# Designing a minibinder for a methyl-accepting chemotaxis protein

A phenylalanine stands out as the only aromatic residue in a largely helical site on the target, a methyl-accepting chemotaxis protein from Salinibacter ruber. The starting design is a minibinder of 79 residues, built from two helices.

Target sequence: MLRAVEKMREIGTVVENSAETVSQLRESSEEIGEIVATIDEIADQTNLLALNAAIEAARAGGDGGRGQTGQDFAVVAEEVRELAERAAQATDKIEDMVRSVQDETSEAVGAIEEGQREIEAGIELAGQAADAFEEIVDSTQGITDRIGSIATATEEQAATGDQISESIQAISEVAHESAHDIEEVSGAAAELDTLAENLHGLVQQFTLEAGPQGDGSPTPSSPQHSGTESLPRSTGAAAHGASREPALEDPHAGSTPGGNGRQQ

Starting binder sequence: NDFRELRRLIKEWKRIPKELKKVDREFDPGGGDPDDREEASEEMFELFKEFKELLEDILEVLEELEEQIEAFRRRRRRR

In silico complex, binder last:
């Protein structure tokens, strides 16, 4: 942009110099026109004077016995008349040439004036382009600032992602431990179940050996241990809960309840 | 320079008709002293020779001016 304005100002200087040159040419053309007009006027006057002189020389030369002097004068007078006619013809030709130069000069002035207007318009347009570039530079600076903020936010997101990854790993470890603990509980439950079966068998053995001892035993006619003494033997729905883990919401994962988590 | 020379020649050219007018008053075809007529005739002859020389100089300058203008017009057309 700055180079374009400098170039236009250089062209403007050339155009101004051209305008000065054309103005000087106009002045010279006017001066030539005035001089030529004066020469034409004097040539007409000289032509007339020479004609009159030639007539007088012819008259005197034939009358006075001085024929040589009158003849010499008549020859010179006729030469002067002829030269004056040639001068008038030359000035007429120069007048036409000067008029042509004046017309060309007027045309050049018009072209110079149009060139000056175009230069002014070009400088104005260059100024508008410079303003647009300034707006682009300011906008680019704002974008650079925003990219900096995005970079900072991205670093924070990476740090947060690392923390989330660590938290997920800790949850995975707790889940693994929980699965192991569940296997231990299942195993303990299986052992308790076995002990209960063995004890049941022992109780039946005593009942058969002792026979119907009869009437001394305060038989518990009702299982009263619902509140404090014995475990309730409600086993109705334990198997259904194990088959529908909602952990993944995967239909295949939910359809394989996997044994009793007793592996263990 | 060409304009100064032309102005000088024009000034000299204007002088000669005035001198001829003085001589013409003395050159009376119908009368007067024969010696006065001869002197006036010689003076007129010398003035016309001067006329001739001035006109030759003026024509030379006019031809030079014509060539300068024509050369300028040729340069303008080539642009």
């Amino acid at each position: 942009m700055l180079r374009a304005v400098e170039k236009m100002r250089e062209i403007g200087t050339v155009v101004e110099n051209s305008a000065e040159t054309v103005s000087q040419l106009r002045e010279s053309s006017e001066e030539i026109g005035e001089i030529v007009a004066t020469i034409d006027e004097i040539a007409d006057q000289t032509n007339l004077l020479a004609l009159n002189a030639a007539i007088e020389a012819a008259r005197a030369g034939g009358d006075g016995g001085r024929g040589q002097t009158g003849q010499d004068f008549a020859v010179v007078a006729e030469e002067v008349r002829e030269l004056a006619e040639r001068a008038a013809q030359a000035t007429d030709k120069i007048e036409d040439m000067v008029r042509s130069v004046q017309d060309e000069t007027s045309e050049a002035v018009g072209a110079i004036e149009e060139g000056q207007r175009e230069i002014e318009a070009g400088i104005e347009l260059a100024g508008q382009a410079a303003d647009a570039f300034e707006e682009i530079v300011d906008s680019t600076q704002g974008i650079t600032d925003r990219i900096g903020s995005i970079a900072t936010a991205t670093e924070e997101q990476a740090a947060t992602g690392d923390q989330i990854s660590e938290s997920i790993q800790a949850i995975s470890e707790v889940a693994h431990e929980s699965a192991h603990d569940i296997e231990e509980v299942s195993g303990a439950a299986a052992e308790l179940d076995t002990l209960a079966e063995n004890l049941h068998g022992l109780v039946q053995q005593f009942t058969l050996e002792a026979g119907p001892q009869g009437d001394g035993s305060p038989t518990p006619s009702s299982p009263q241990h619902s509140g404090t003494e014995s475990l309730p033997r409600s086993t109705g729905a334990a198997a259904h809960g194990a088959s529908r883990e909602p952990a993944l919401e995967d239909p295949h994962a939910g359809s394989t309840p996997g044994g009793n988590g007793r592996q263990q | 320079n060409d304009f100064r020379e032309l102005r000088r020649l024009i000034k000299e050219w204007k002088r000669i008709p005035k001198e001829l007018k003085k001589v013409d008053r003395e050159f009376d075809p119908g009368g007067g002293d024969p010696d006065d007529r001869e002197e006036a005739s010689e003076e007129m002859f010398e003035l016309f020779k001067e006329f001739k020389e001035l006109l030759e100089d003026i024509l030379e300058v006019l031809e030079e001016l014509e060539e300068q203008i024509e050369a300028f017009r040729r340069r303008r057309r080539r642009r």

All structures and outcomes here come from computational predictions of the interface, not from measurement. Each variant is made from, and compared with, the best design so far, called the incumbent.

## 1. L6E/P29L/E56R

Judge the L6E/P29L/E56R variant: does predicted binding to the target drop?

Result: No, it holds steady. The changes fall in the binder's first helix, connecting loop and second helix, respectively. Neither this variant nor the starting design can be placed reliably on the target, so there are no contacts to compare. The starting design remains the incumbent.

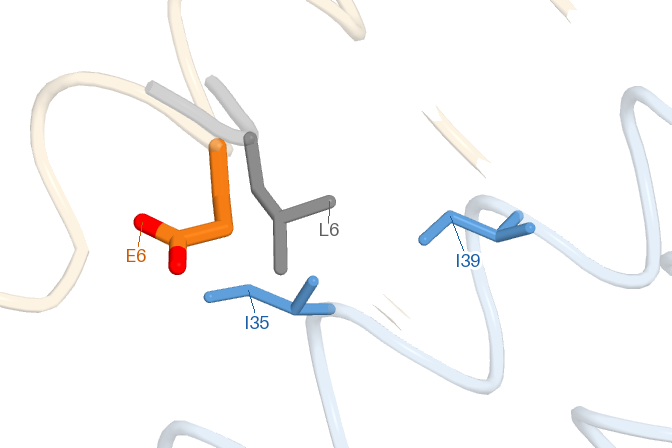
The binder's L6E change is shown with target Ile35 and Ile39, with the old side chain in gray, the new one in orange and target residues in blue. Throughout, dashed lines are the polar contacts of just the one model drawn; the text counts only contacts that most of the models share.

## 2. P17A/F27L/L55M

Does P17A/F27L/L55M give this binder better affinity than the incumbent has?

Result: Yes, far better predicted affinity. The binder now takes up a defined position. Its Met55, in the second helix, lies against target Thr46, Leu83 and Ala84, a mostly nonpolar patch that may suit a flexible, hydrophobic side chain. In the first helix, Leu27 meets target Glu56, while Ala17 makes no lasting contact.

Replacing proline could also help by restoring a backbone hydrogen bond within that helix. No single change can take the credit, and all three carry forward in the new incumbent.

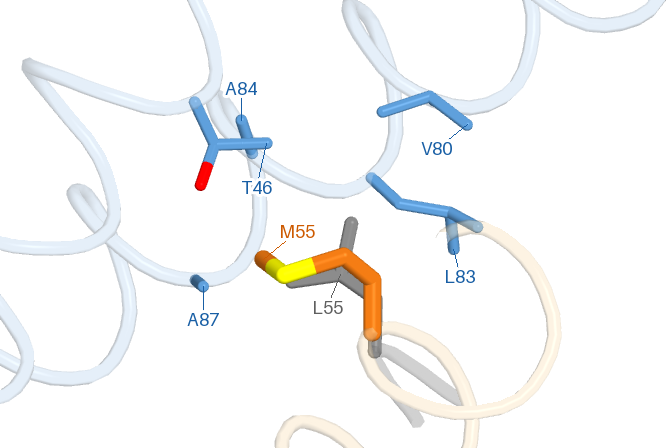
The L55M change is shown with target Thr46, Leu83 and Ala84.

## 3. W13Y/F51H/M55Y

What is the predicted effect of W13Y/F51H/M55Y on binding?

Result: Strongly negative. In the incumbent, binder Trp13 rests on target Ile42 and Gln45 and hydrogen-bonds to Thr46. Binder Phe51 covers target Thr46, Leu49 and Val80, with binder Met55 close by.

The variant has no dependable placement. A smaller ring at 13, a more polar one at 51 and added bulk at 55 may together spoil the fit around target Thr46. The incumbent stays.

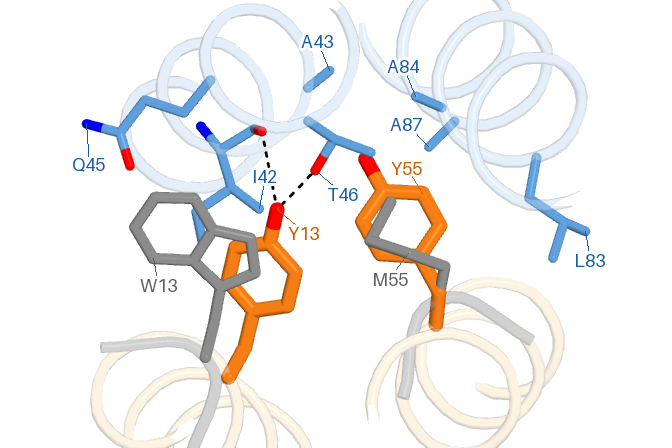
The M55Y and W13Y changes are shown with target Ile42, Gln45, Thr46, Leu83 and Ala84.

## 4. D2A/F3Q/F48L

Would D2A/F3Q/F48L bind more weakly than the incumbent, or more strongly?

Result: Probably neither; the predictions are roughly equal. Binder Phe48, in the second helix, spans target Leu49, Ala50, Ala53, Phe73, Ala77 and Val80. Leucine gives up Leu49 and Ala50 but adds Val76, apparently preserving enough hydrophobic cover.

Near the binder's N terminus, Gln3 still touches target Ile32 and Ile35, and position 2 has no persistent contact in either form. These changes are not kept.

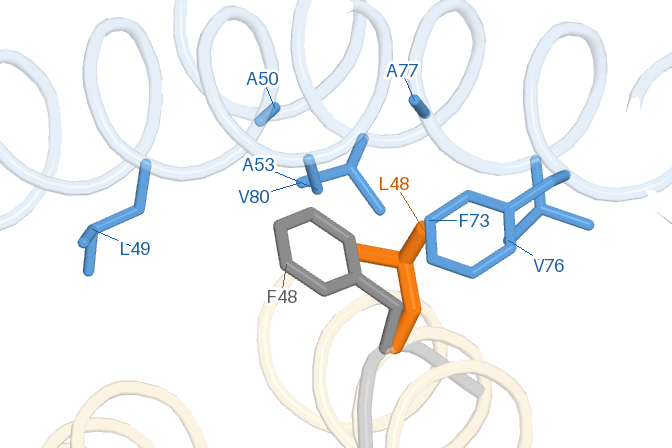
The F48L change is shown with target Leu49, Ala53, Phe73, Val76 and Val80.

## 5. F3Y/W13H/L27Y

Which better describes F3Y/W13H/L27Y: a stronger binder than the incumbent, or a weaker one?

Result: A much weaker one, as modelled. Binder His13 keeps the hydrogen bond to target Thr46 and the contact with Ile42, but loses Gln45. Binder Tyr27 only grazes target Arg66, where leucine rested on target Glu56, and Tyr3 loses target Glu31.

The hydrogen bond may be insufficient without tryptophan's broad ring, though the other changes could share the blame. The incumbent stays.

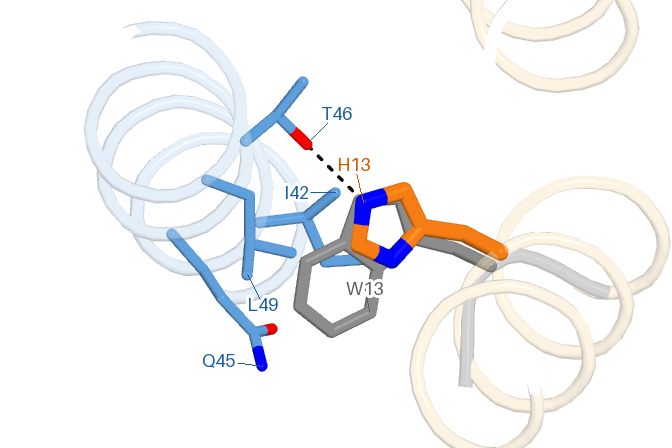
The W13H change is shown with target Ile42, Gln45, Thr46 and Leu49.

## 6. L6Y/M55L/L62K

Weaker or stronger: the binder with L6Y/M55L/L62K?

Result: Far weaker in the prediction. The incumbent's Leu62, in the second helix, nestles among target Ile39, Ala87, Ala90, Thr91 and Ile94, and its Leu6 touches target Ile35 and Ile39. The variant finds no clear docking position.

Burying lysine's charge in that mostly nonpolar hollow is a plausible cause. However, position 6 also grows bulkier, and position 55 reverts to the starting leucine. None of the changes is kept.

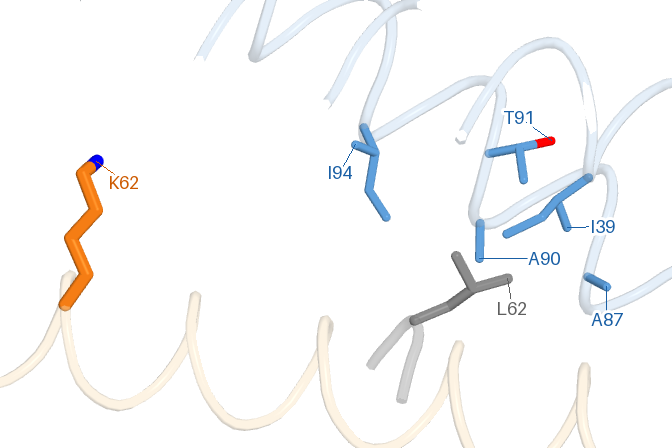
The L62K change, laid onto the incumbent's pose, is shown with target Ile39, Ala87, Ala90, Thr91 and Ile94.

## 7. K52N/M55I/L62D

Judge K52N/M55I/L62D: does computed binding drop?

Result: Yes, it drops sharply. Again the binder cannot be positioned with confidence. Asparagine lacks the charge that lets binder Lys52 form a salt bridge with target Glu79, and isoleucine at 55 is shorter and more branched than methionine. Aspartate brings a negative charge to position 62, so that hollow may reject either sign, although neither test isolates it. The incumbent stays.

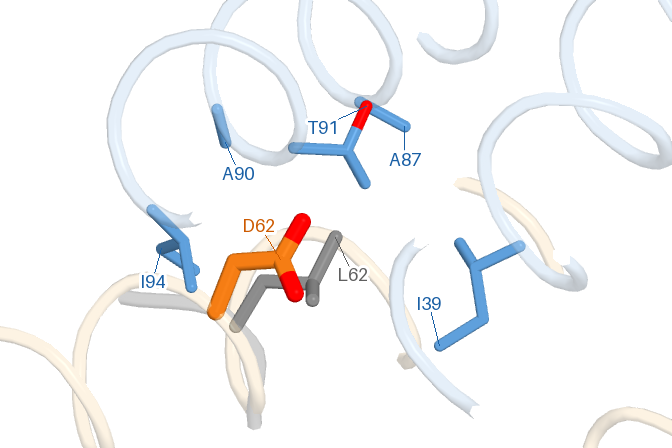
The L62D change, laid onto the incumbent's pose, is shown with target Ile39, Ala87, Thr91 and Ile94.

## 8. F3P/F48L/R78H

Does F3P/F48L/R78H give better affinity than the incumbent has?

Result: No, about equal predicted affinity. Binder Pro3 merely brushes target Glu31, Ile32 and Ile35, which suggests that phenylalanine's packing there is dispensable. Binder Leu48 holds target Ala50, Val76, Ala77 and Val80, though not Phe73. Position 78, in the binder's tail, has no stable partner before or after. The incumbent is unchanged.

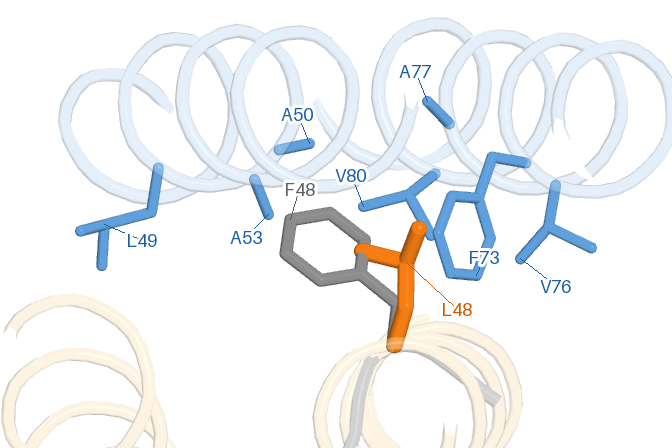
The F48L change is shown with target Ala50, Phe73, Val76, Ala77 and Val80.

## 9. K52S/L62Y/R78Y

What is the modelled effect of K52S/L62Y/R78Y on binding?

Result: Negative, by a wide margin. No reliable complex emerges. Serine at binder position 52 cannot keep the salt bridge to target Glu79, and tyrosine may be too large for the space that binder Leu62 fills. Either could explain the loss, while the tail position seems a less likely cause. The variant is set aside.

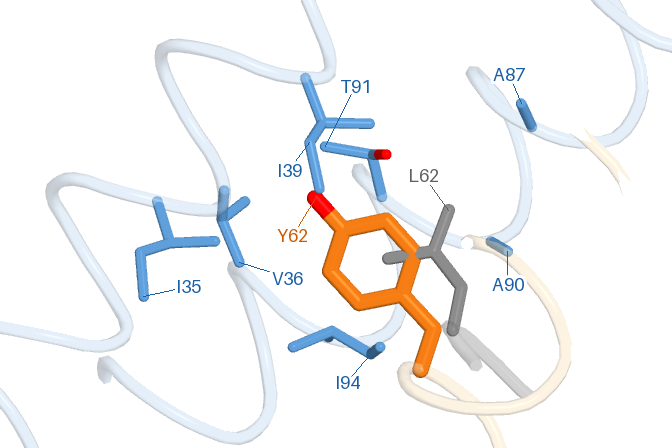
The L62Y change is shown with target Ile35, Val36, Ile39, Ala87 and Ile94.

## 10. I10V/E66S/F72T

Would I10V/E66S/F72T bind more weakly than the incumbent, or more strongly?

Result: More weakly, the prediction suggests. Every change shrinks a binder side chain. In the first helix, Val10 keeps target Ile35 and Ile39 but no longer reaches Thr38 or Ile42. In the second, Ser66 retains target Met97 but loses Ile94 and the salt bridge to Lys93. Binder Thr72 loses target Val101 and scarcely reaches Leu25.

The cost may be spread across these thinner contacts. The incumbent stays.

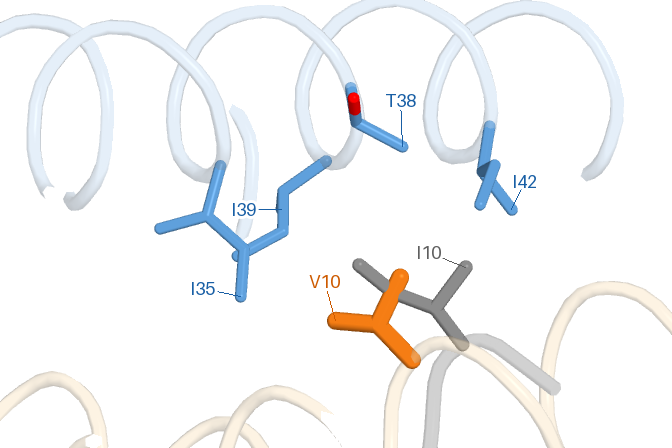
The I10V change is shown with target Ile35, Thr38, Ile39 and Ile42.

## 11. F3E/F48L/R73L

Which better describes F3E/F48L/R73L: a stronger binder than the incumbent, or a weaker one?

Result: Neither; it is predicted to bind equivalently. Late in the binder's second helix, Leu73 trades arginine's hydrogen bond to target Ser100 for packing across Met97, Ser100 and Val101. Binder Glu3 sits near the like charge of target Glu31, while Leu48 contacts target Phe73, Val76, Ala77 and Val80. Gains and losses may cancel, or each may be small. Nothing carries forward.

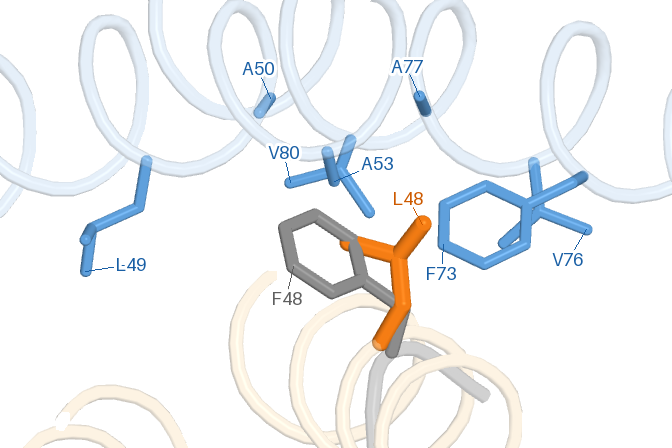
The F48L change is shown with target Phe73, Val76, Ala77 and Val80.

## 12. S41Y/F72L/R78M

Weaker or stronger: the binder with S41Y/F72L/R78M?

Result: Neither, as computed. Binder Ser41, early in the second helix, only skims target Phe73, whereas tyrosine lies against Ala60, Arg66 and Phe73. Toward the other end, binder Leu72 loses phenylalanine's contacts with target Leu25 and Val101, and Met78 finds no regular partner. Added packing at one end may offset lost packing at the other. The incumbent stays.

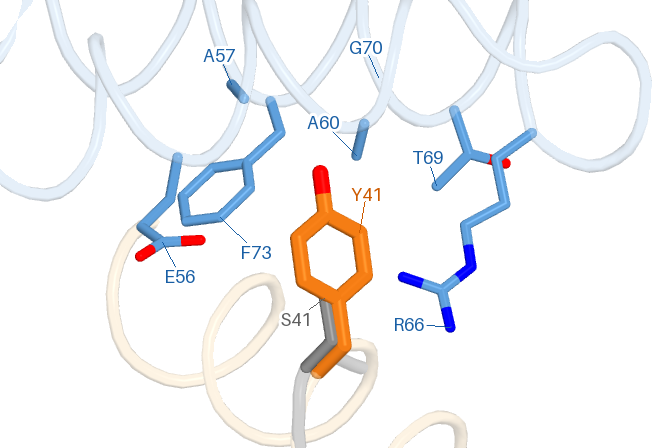
The S41Y change is shown with target Ala60, Arg66 and Phe73.

## 13. L6Y/F48L/L59D

Judge L6Y/F48L/L59D: is binding expected to drop?

Result: Yes, it drops steeply. Binder Leu59, in the second helix, lies against target Arg86 and Ala87. Aspartate replaces that packing with a salt bridge to Arg86, which may not repay the cost of taking a charge out of water. Binder Tyr6 loses target Ile39, and Leu48 keeps only target Ala53 and Phe73.

Because F48L is tolerated in other variants, suspicion falls mainly on L6Y and L59D. The incumbent stays.

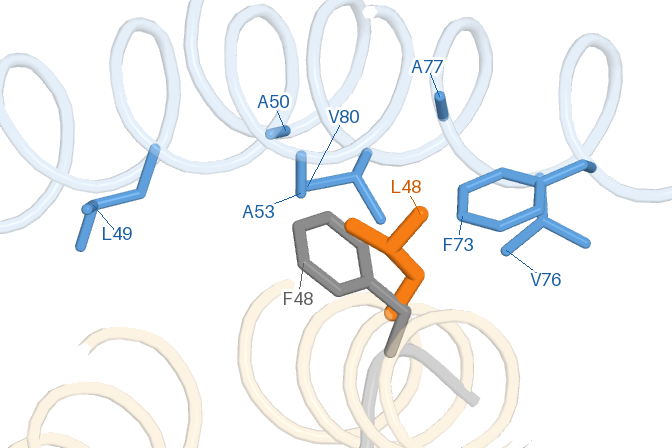
The F48L change is shown with target Leu49, Ala53, Phe73 and Val80.

## 14. F3E/L20A/R73L

Does F3E/L20A/R73L give better affinity than the incumbent has?

Result: Yes, better predicted affinity. Binder Leu73 again covers target Met97, Ser100 and Val101, a largely nonpolar surface suited to leucine. Binder Glu3 touches target Ile32 and remains near Glu31. In the first helix, Ala20 gives up leucine's faint contact with target Leu49.

This design differs from variant 11 only in having Ala20 and keeping Phe48. Either could matter, and the contacts do not settle which. It becomes the incumbent.

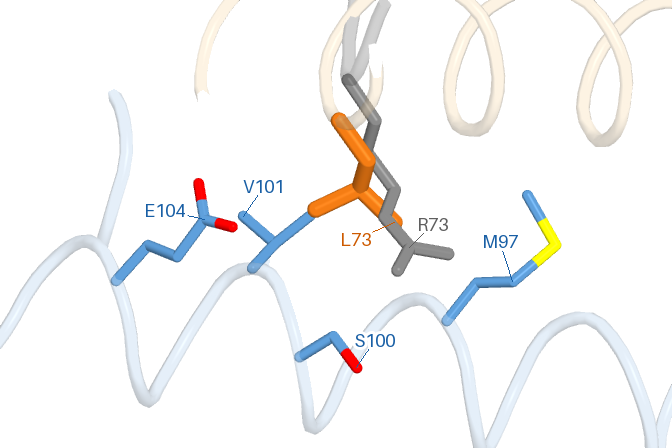
The R73L change is shown with target Met97, Ser100, Val101 and Glu104.

## The best design and what the target wants

Variant 14 is the best overall, with far better predicted binding than the start. It carries F3E/P17A/L20A/F27L/L55M/R73L.

Final binder sequence: NDERELRRLIKEWKRIAKEAKKVDRELDPGGGDPDDREEASEEMFELFKEFKELMEDILEVLEELEEQIEAFLRRRRRR

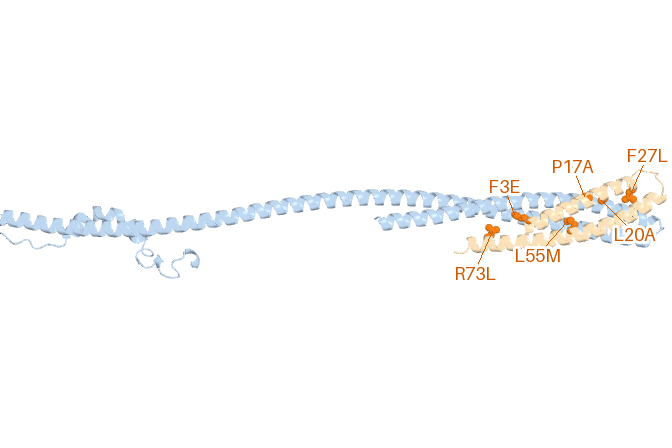
The final complex is shown with the target in pale blue, the binder in pale orange and the side chains that differ from the start as orange spheres.

The predictions favor a long hydrophobic stripe on the binder's second helix. Phe45 and Phe48 meet target Phe73, with leucine tolerated at 48. Phe51, flexible Met55, Leu59 and Leu62 fill the middle, and Phe72 and Leu73 cover the end near target Val101. The first helix adds aliphatic Leu6 and Ile10, plus Trp13, a large ring that hydrogen-bonds to target Thr46. Binder Glu38, Lys52, Glu66 and Arg77 form salt bridges with target Arg66, Glu79, Lys93 and Glu104, respectively. Binder positions 3 and 78 accept varied side chains.

Since changes always come in groups, the cautions are inferences. The predictions favor keeping proline out of the middle of the first helix, charge out of positions 59 and 62, and tyrosine out of 6, 55 and 62. They also favor retaining Lys52 and avoiding smaller side chains at 10, 13 and 66.